The target was a DUF2605 domain-containing protein from Cyanobacteriota, or possibly one domain of it. The site of interest was a largely helical surface, with aliphatic and aromatic side chains alongside polar and acidic ones.

Target sequence: MPPDHPDNEADTQATLLAQVLSPLLDDFQYWFQRSLTLLEAGPLQGTSAEDQAKLLTRVQQAMAETQTAASLLAVTDGQVGVDPAQVMHWHALVAECWVVARRHRSLSS

Starting binder, a 115-residue nanobody (VHH): QLQLVESGGGLVQAGGSMRLSCAASRNSFFPYMGWHRQAPGKQRELVAKIVLERIYYADSVKGRFTISRDNTKNTVYLQMNSLKVEDTAVYYCAALPLYDLRLYWGQGTQVTVSS

Here is the predicted structure of the unmutated complex.
Amino acid sequence: MPPDHPDNEADTQATLLAQVLSPLLDDFQYWFQRSLTLLEAGPLQGTSAEDQAKLLTRVQQAMAETQTAASLLAVTDGQVGVDPAQVMHWHALVAECWVVARRHRSLSS
Amino acid sequence: QLQLVESGGGLVQAGGSMRLSCAASRNSFFPYMGWHRQAPGKQRELVAKIVLERIYYADSVKGRFTISRDNTKNTVYLQMNSLKVEDTAVYYCAALPLYDLRLYWGQGTQVTVSS
């Protein structure tokens, strides 16, 4: 990070990380909320009712996890980070939701 | 370590256009890629970013600047139109790879807008 003010260097690094990581967690919540809206609106084309219900449960759990992570990041001023493995699991779930949404749109006239 | 290389800066007249590029040295998924700028005597500020396919702009550049990315080239772009003298700054690329969730910065590229 290119420093601009020596007295703020450590605070600037922590603040910039939180300013990057917090929006990432917000965007996971955004995509999970869009997915919840779709999954709750009615039966999806191309996805069984059982698979839809399982996906809904997984998205609800991930939403709660991302909300908790965002709260901890905010309360600790970035001292509590986020595990890359957790982020990988959230990203895989978002990608799955994108596939389900695309399939539903393509099969709906 | 990940390296970010900016290019495309230089001198341009007010009202003109310029395109910045930032290439990442490693193939990775980048949940965050963005552009920041720092004018002399000012704090660094966000210009534009892409977070999980959502795009955000600073109010001062909305409607004039466009951020985009090419995942096959691990490159993020900033198209700057209707440039103003107050856009003069060093522009820095920032990216956060999934594999370590650490924020990386480029060395910066100077953009100078003359009246």
């Amino acid at each position: 990070m290119p420093p601009d003010h020596p007295d703020n260097e450590a605070d600037t690094q922590a603040t910039l990380l939180a300013q990057v990581l917090s929006p990432l967690l917000d965007d996971f919540q955004y995509w999970f909320q869009r997915s919840l809206t779709l999954l709750e609106a009615g039966p999806l084309q191309g996805t069984s009712a059982e698979d839809q219900a399982k996906l809904l449960t997984r998205v609800q759990q991930a939403m709660a996890e991302t909300q908790t992570a965002a709260s901890l990041l905010a309360v600790t001023d970035g001292q509590v980070g986020v595990d890359p493995a957790q982020v990988m699991h959230w990203h895989a779930l978002v990608a799955e939701c994108w596939v389900v949404a695309r399939r539903h749109r393509s099969l709906s006239s | 370590q990940l390296q970010l290389v900016e290019s495309g800066g230089g001198l341009v007249q007010a009202g003109g256009s310029m395109r910045l590029s930032c290439a990442a040295s490693r193939n990775s998924f980048f949940p965050y890629m963005g552009w920041h700028r720092q004018a002399p005597g000012k704090q660094r500020e966000l210009v534009a970013k892409i977070v999980l396919e959502r795009i955000y702009y600073a109010d001062s550049v909305k409607g004039r600047f466009t951020i985009s990315r090419d995942n096959t080239k691990n490159t993020v772009y900033l198209q700057m139109n209707s440039l103003k003298v107050e856009d003069t700054a060093v522009y820095y690329c920032a990216a956060l790879p999934l594999y370590d969730l650490r924020l990386y910065w480029g060395q910066g590229t100077q953009v100078t807008v003359s009246s």

Residues were numbered sequentially along each chain, not by an antibody scheme. All structures and outcomes were computed predictions, and none was tested in the laboratory. Each mutant was made from, and compared with, the best design so far, called the parent sequence.

## Mutant 1

The first replacements fell in the binder's complementarity-determining loops (CDRs): Val51 to Phe in CDR2, and Asp100 to Leu and Leu101 to Met in CDR3. The starting nanobody could not be placed reliably on the target, so its residues had no assignable contacts. Weaker binding was computed for the mutant. Despite its added hydrophobic surface, it too lacked a definite position.

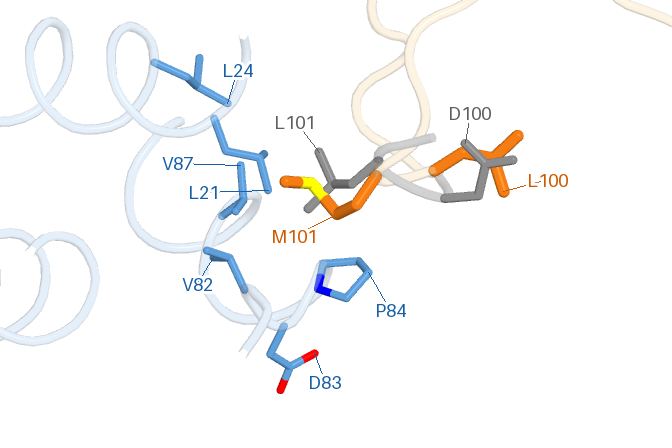
Leu101 to Met and Asp100 to Leu, with old side chains gray, new ones orange, and target residues including Val82, Pro84 and Val87 blue. Each close-up shows one of several predicted models, with close polar atoms joined by dashes; the discussion ignores those that don't recur across predictions.

## Mutant 2

Leu52 to Gln put a polar amide in CDR2, while Leu101 to Trp put a bulky ring in CDR3. The modelled interface was plausibly less stable. No dependable contacts emerged to explain the loss.

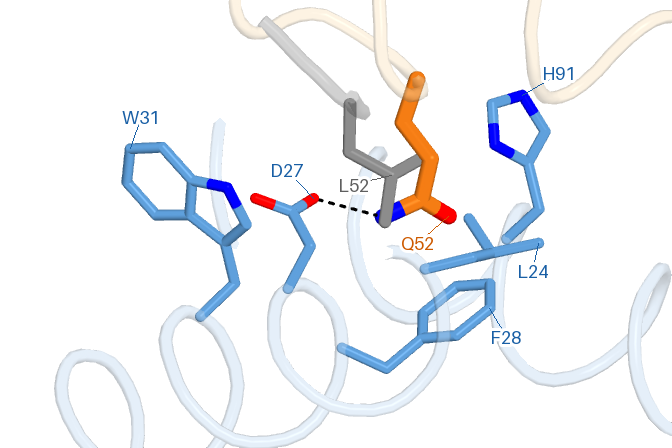
Leu52 to Gln, shown with target Leu24, Asp27, Phe28 and His91.

## Mutant 3

Pro31 to Glu exchanged a rigid CDR1 residue for an acidic one, and Leu103 to Val shortened a CDR3 side chain. In prediction, the mutant looked about as good as the parent sequence, which was retained. Its placement remained uncertain.

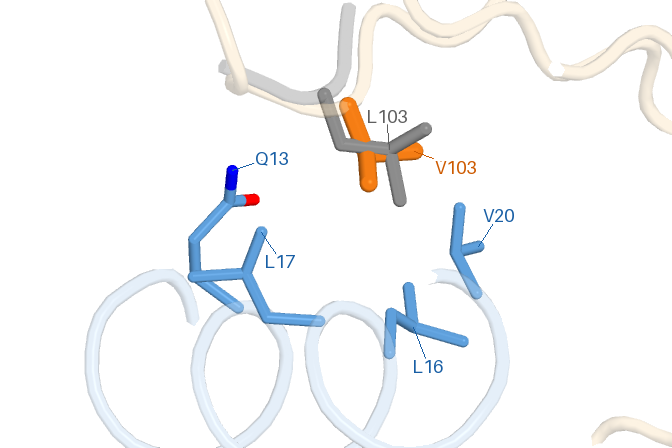
Leu103 to Val, shown with target Leu16, Leu17 and Val20.

## Mutant 4

Tyr32 to Met in CDR1 accompanied Glu53 to Pro and Arg54 to Pro in CDR2. The predicted effect on binding was unfavorable. Consecutive prolines may have restricted the loop, but there was no trustworthy complex against which to check this.

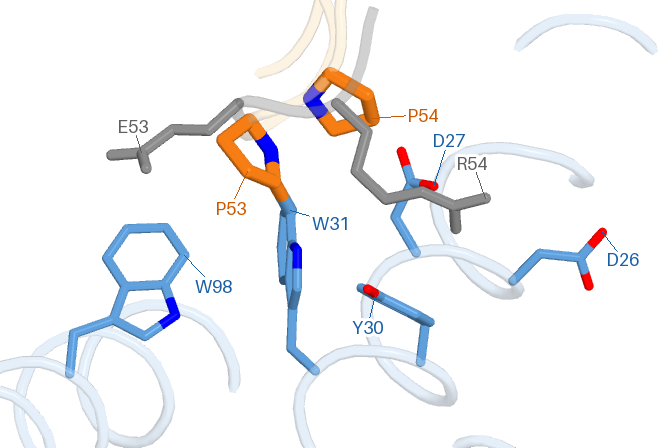
Glu53 to Pro and Arg54 to Pro, with target Asp26, Asp27 and Tyr30.

## Mutant 5

Val51 to Lys in CDR2 and Leu103 to Thr in CDR3 made one aliphatic position charged and another polar. The computed verdict on binding was unfavorable. Lost hydrophobic surface was a possible cause, although the contacts remained unresolved.

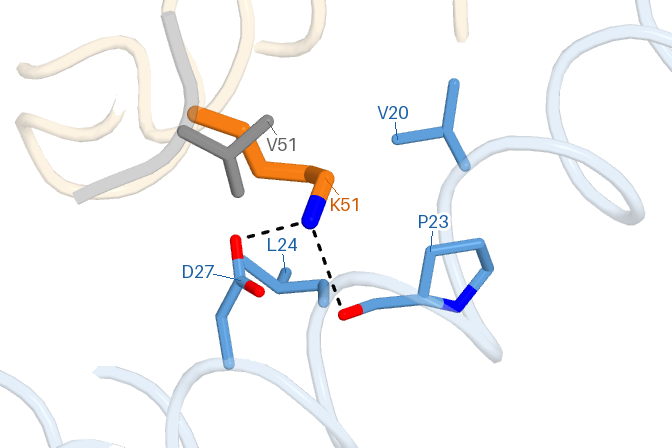
Val51 to Lys, shown with target Pro23, Leu24 and Asp27.

## Mutant 6

Phe29 to Tyr added a hydroxyl to CDR1, while Leu98 to Trp and Tyr99 to Leu moved aromatic bulk along CDR3. Carrying these, the nanobody was expected to bind more weakly than the parent sequence. It found no clear orientation, leaving the cause unknown.

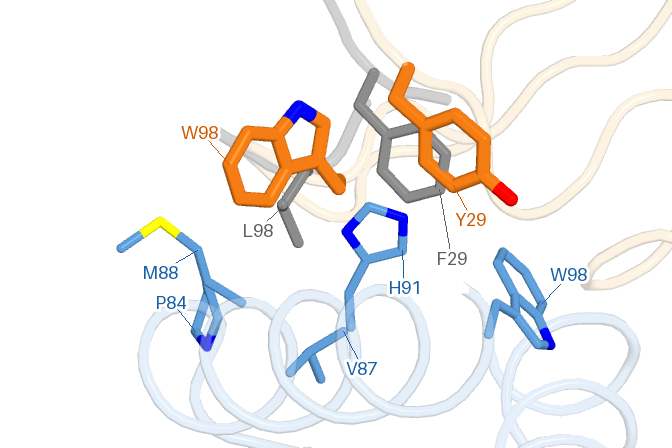
Leu98 to Trp and Phe29 to Tyr, with target Val87, Met88 and His91.

## Mutant 7

Phe29 to Gln in CDR1 and Leu103 to Lys in CDR3 exchanged hydrophobic side chains for flexible, hydrophilic ones. The calculation gave weaker binding. Such residues are costly to bury, but whether that mattered could not be judged without a reliable structure.

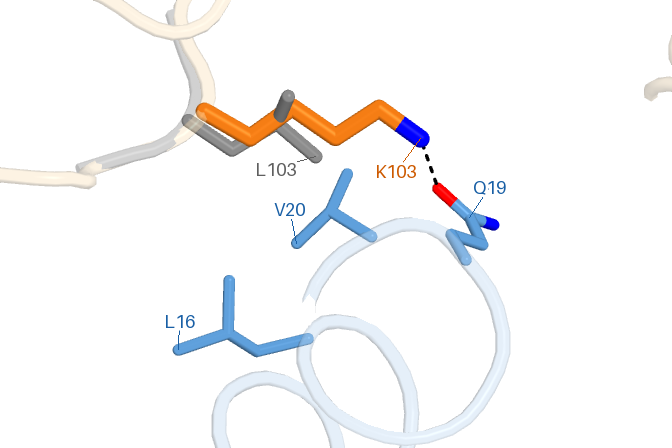
Leu103 to Lys, shown with target Leu16, Gln19 and Val20.

## Mutant 8

Phe29 to Tyr returned, together with Arg54 to Glu, a charge reversal in CDR2, and Leu98 to Ile in CDR3. The interface was predicted to be less stable. The binding geometry stayed undefined, and no single replacement could be blamed.

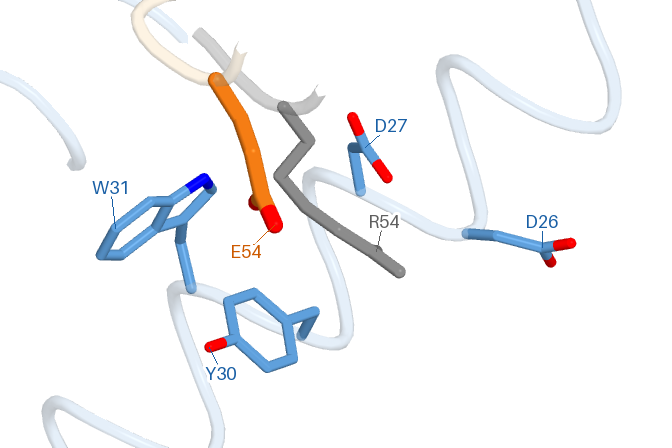
Arg54 to Glu, shown with target Asp26, Asp27 and Tyr30.

## Mutant 9

Tyr32 to Ile removed a ring from CDR1, Arg54 to Lys preserved a charge in CDR2, and Leu98 to Tyr added a ring to CDR3. As modelled, this looked like a step backward. Again, no credible contacts accounted for it.

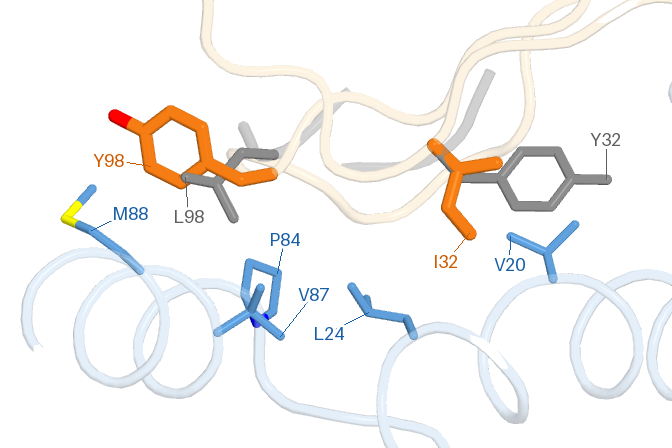
Leu98 to Tyr and Tyr32 to Ile, with target Val20, Val87 and Met88.

## Mutant 10

Pro31 to Arg introduced a positive charge in CDR1, while in CDR3 Leu96 to Val trimmed a side chain and Asp100 to Asn removed a negative charge. The computed effect on binding was adverse. The complex was too uncertain to interpret, and the starting design remained the parent sequence.

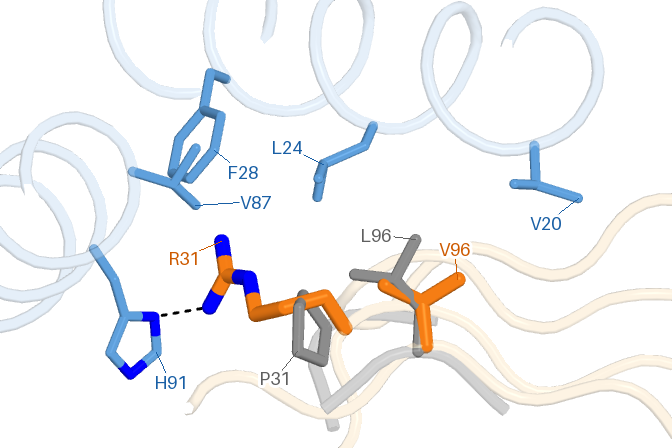
Pro31 to Arg and Leu96 to Val, with target Val20, Leu24 and His91.

## Mutant 11

Leu52 to Arg in CDR2 and Tyr99 to Asp in CDR3 placed charges at two positions without established partners. The predicted verdict on binding was favorable, and the mutant became the parent sequence.

The nanobody now adopted a well-defined position. Its Arg52 formed a salt bridge with target Asp27, hydrogen-bonded to His91, and lay against Leu24, Phe28 and Val94. Arginine suits such a mixed surface because its methylene groups can cover hydrophobic residues while its charged tip reaches an acid. Binder Asp99 only grazed target Pro84, so Arg52 seemed the likelier contributor, although the two were not tested separately.

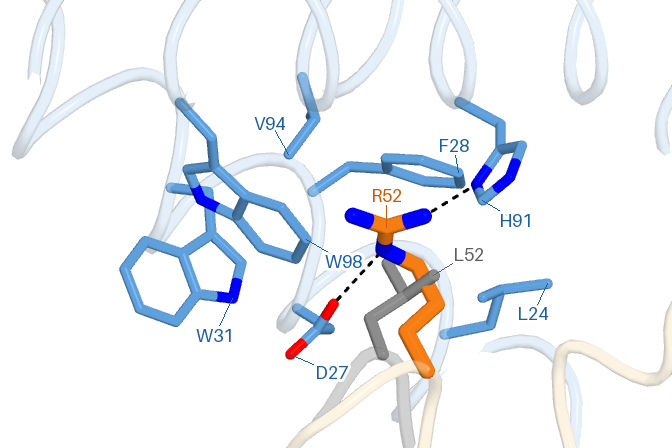
Leu52 to Arg, shown with target Leu24, Asp27, Phe28, His91 and Val94.

## Mutant 12

Leu96 to Arg and Asp100 to Phe both altered CDR3. The leucine had rested against target Val20, and the aspartate had just brushed Pro84. With these replacements, the nanobody was expected to bind far more weakly than the parent sequence. Its defined placement was lost. A charge facing Val20 may have lacked a compensating partner, though the new phenylalanine could also have disturbed the loop.

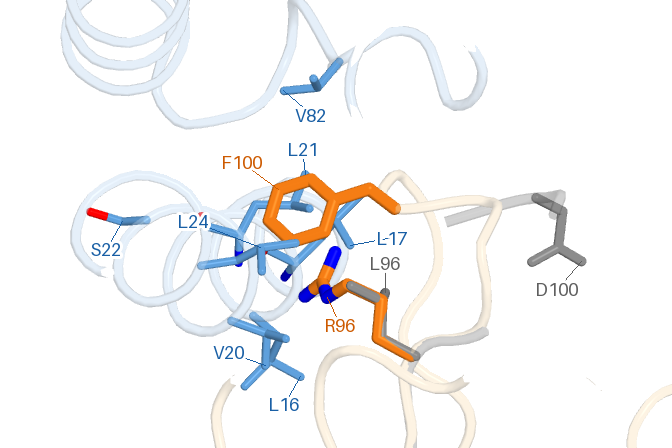
Leu96 to Arg and Asp100 to Phe, overlaid on the parent's pose, with target Leu16, Val20 and Val82.

## Mutant 13

Leu98 to Tyr and Leu103 to Phe made two CDR3 residues aromatic. The first leucine had contacted target Val87 and Met88, and the second Leu16 and Val20. Much weaker binding was computed, and the nanobody could no longer be positioned with confidence. One or both rings may have been too large to fit against these helices.

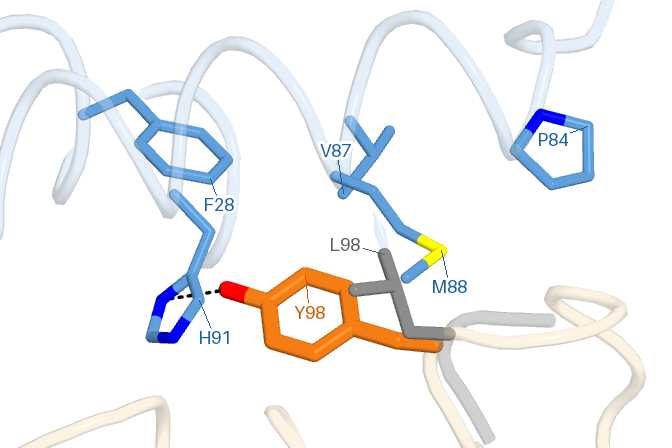
Leu98 to Tyr, shown with target Val87, Met88 and His91.

## Mutant 14

Ile55 to Thr in CDR2 was combined with Leu98 to Ile and Asp100 to Ser in CDR3. Binder Ile55 had made no consistent contact, Leu98 had lain against target Val87 and Met88, and Asp100 had scarcely reached Pro84. The modelled interface was plausibly more stable, and all three replacements were carried forward.

Ile98 kept both partners and added target His91, whereas Thr55 still had no steady partner and Ser100 remained marginal. Isoleucine's different branching may have fitted the helix better, though its effect was not isolated. The same replacement had appeared in the unfavorable mutant 8, so any benefit probably depended on the rest of the sequence.

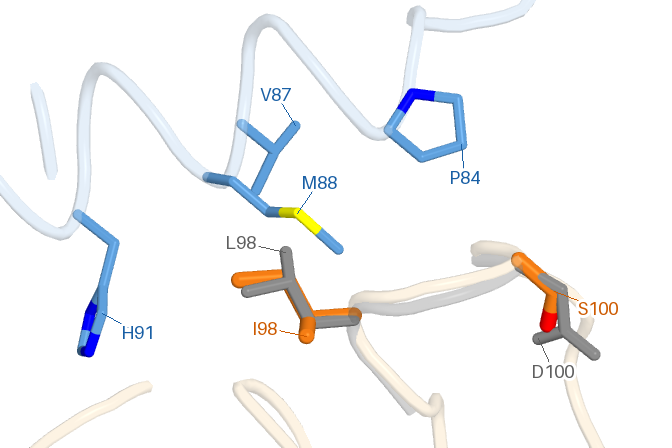
Leu98 to Ile and Asp100 to Ser, with target Pro84, Val87, Met88 and His91.

## Mutant 15

Pro31 to Ile in CDR1 was paired with Leu96 to Val in CDR3. The proline had touched target Leu24, and the leucine Val20. In prediction, this looked like a large improvement, and it became the parent sequence.

Both new residues kept those partners, but the nanobody shifted. Its framework Arg44 gained a salt bridge with target Asp11, its Leu46 met target Gln19, and its Lys49 hydrogen-bonded to that glutamine's backbone. In exchange, binder Arg52 lost its hydrogen bond to target His91, and binder Leu103 left target Leu17 and Val20. A smaller side chain at 96 or a freer backbone at 31 may have allowed this reseating. Valine at 96 had not rescued mutant 10, again suggesting that context mattered.

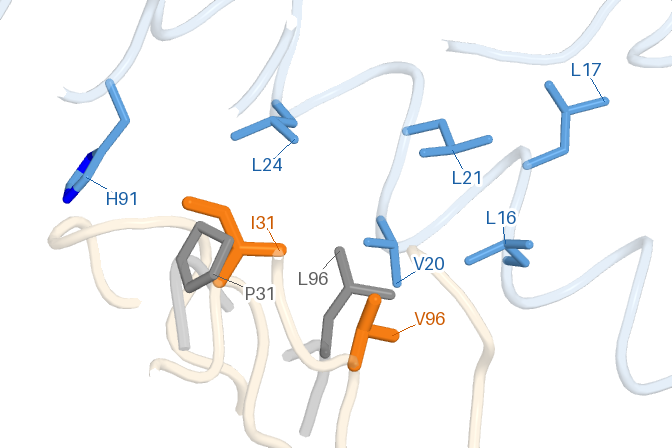
Leu96 to Val and Pro31 to Ile, with target Leu17, Val20 and Leu24.

## Mutant 16

Arg52 to His in CDR2 accompanied Val96 to Ile and Ile98 to Ser in CDR3. The arginine had paired with target Asp27 and covered Leu24, Phe28 and His91; the valine had touched Val20; and the isoleucine had met Val87, Met88 and His91. The predicted effect on binding was strongly unfavorable, and no reliable placement survived.

Histidine, shorter and mostly neutral, probably could not sustain the salt bridge. Serine offered little hydrophobic surface, and isoleucine at 96 may have crowded the fit. Their separate shares of the loss were unknown.

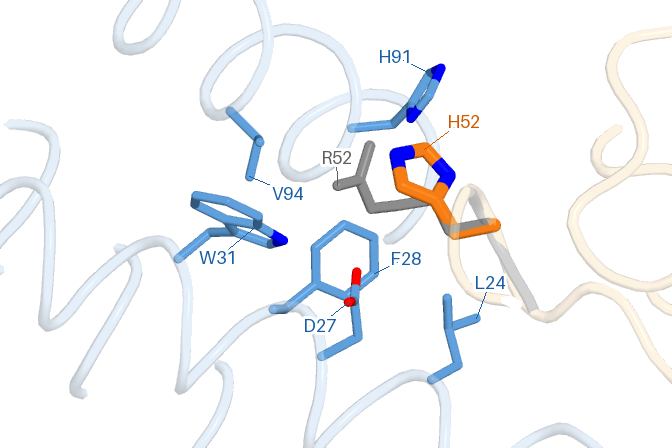
Arg52 to His, overlaid on the parent's pose, with target Leu24, Asp27, Phe28 and His91.

## The preferred binder

Mutant 15 was the best design overall, with far better predicted binding than the start and a confidently modelled interface. It carried Pro31 to Ile, Leu52 to Arg, Ile55 to Thr, Leu96 to Val, Leu98 to Ile, Tyr99 to Asp and Asp100 to Ser.

Final sequence: QLQLVESGGGLVQAGGSMRLSCAASRNSFFIYMGWHRQAPGKQRELVAKIVRERTYYADSVKGRFTISRDNTKNTVYLQMNSLKVEDTAVYYCAAVPIDSLRLYWGQGTQVTVSS

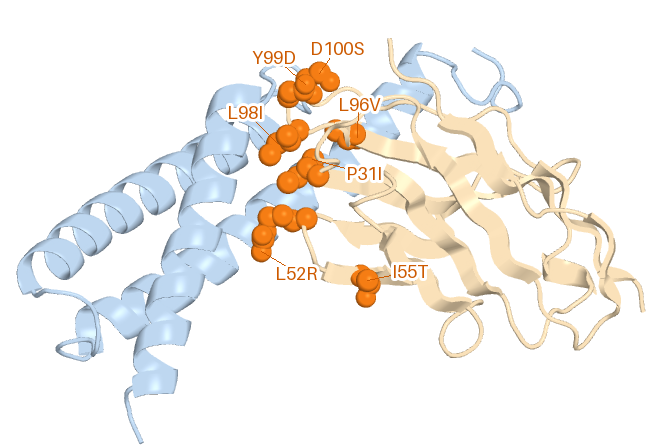
The final complex, with the target pale blue, the binder pale orange, and side chains differing from the start as orange spheres.

The predictions favored a hydrophobic center built mainly from modest aliphatic side chains. Binder Ile31 and Val51 covered target Leu24, and binder Val96 met target Val20. Further along CDR3, Ile98 and Leu101 lay on the patch around target Val87, and Leu103 on target Thr12, Thr15 and Leu16. The binder's original aromatic residues also took part: Phe29 against target His91, Tyr32 against Gln19 and Val20, and framework Trp105 against Thr15, with a hydrogen bond to Thr12.

Around this center, the predictions favored long, basic side chains facing acidic or polar groups. Binder Arg52 and Arg54 both paired with target Asp27, Arg44 paired with target Asp11, and Lys49 hydrogen-bonded to target Gln19. Positions 55, 99 and 100 made little or no contact and accepted small polar or acidic residues.

Because replacements always came in groups, the features to avoid could only be inferred. The predictions disfavored designs with a charge at binder position 96, aromatic rings at 98 and 103, or serine at 98, and those that gave up an arginine facing target Asp27.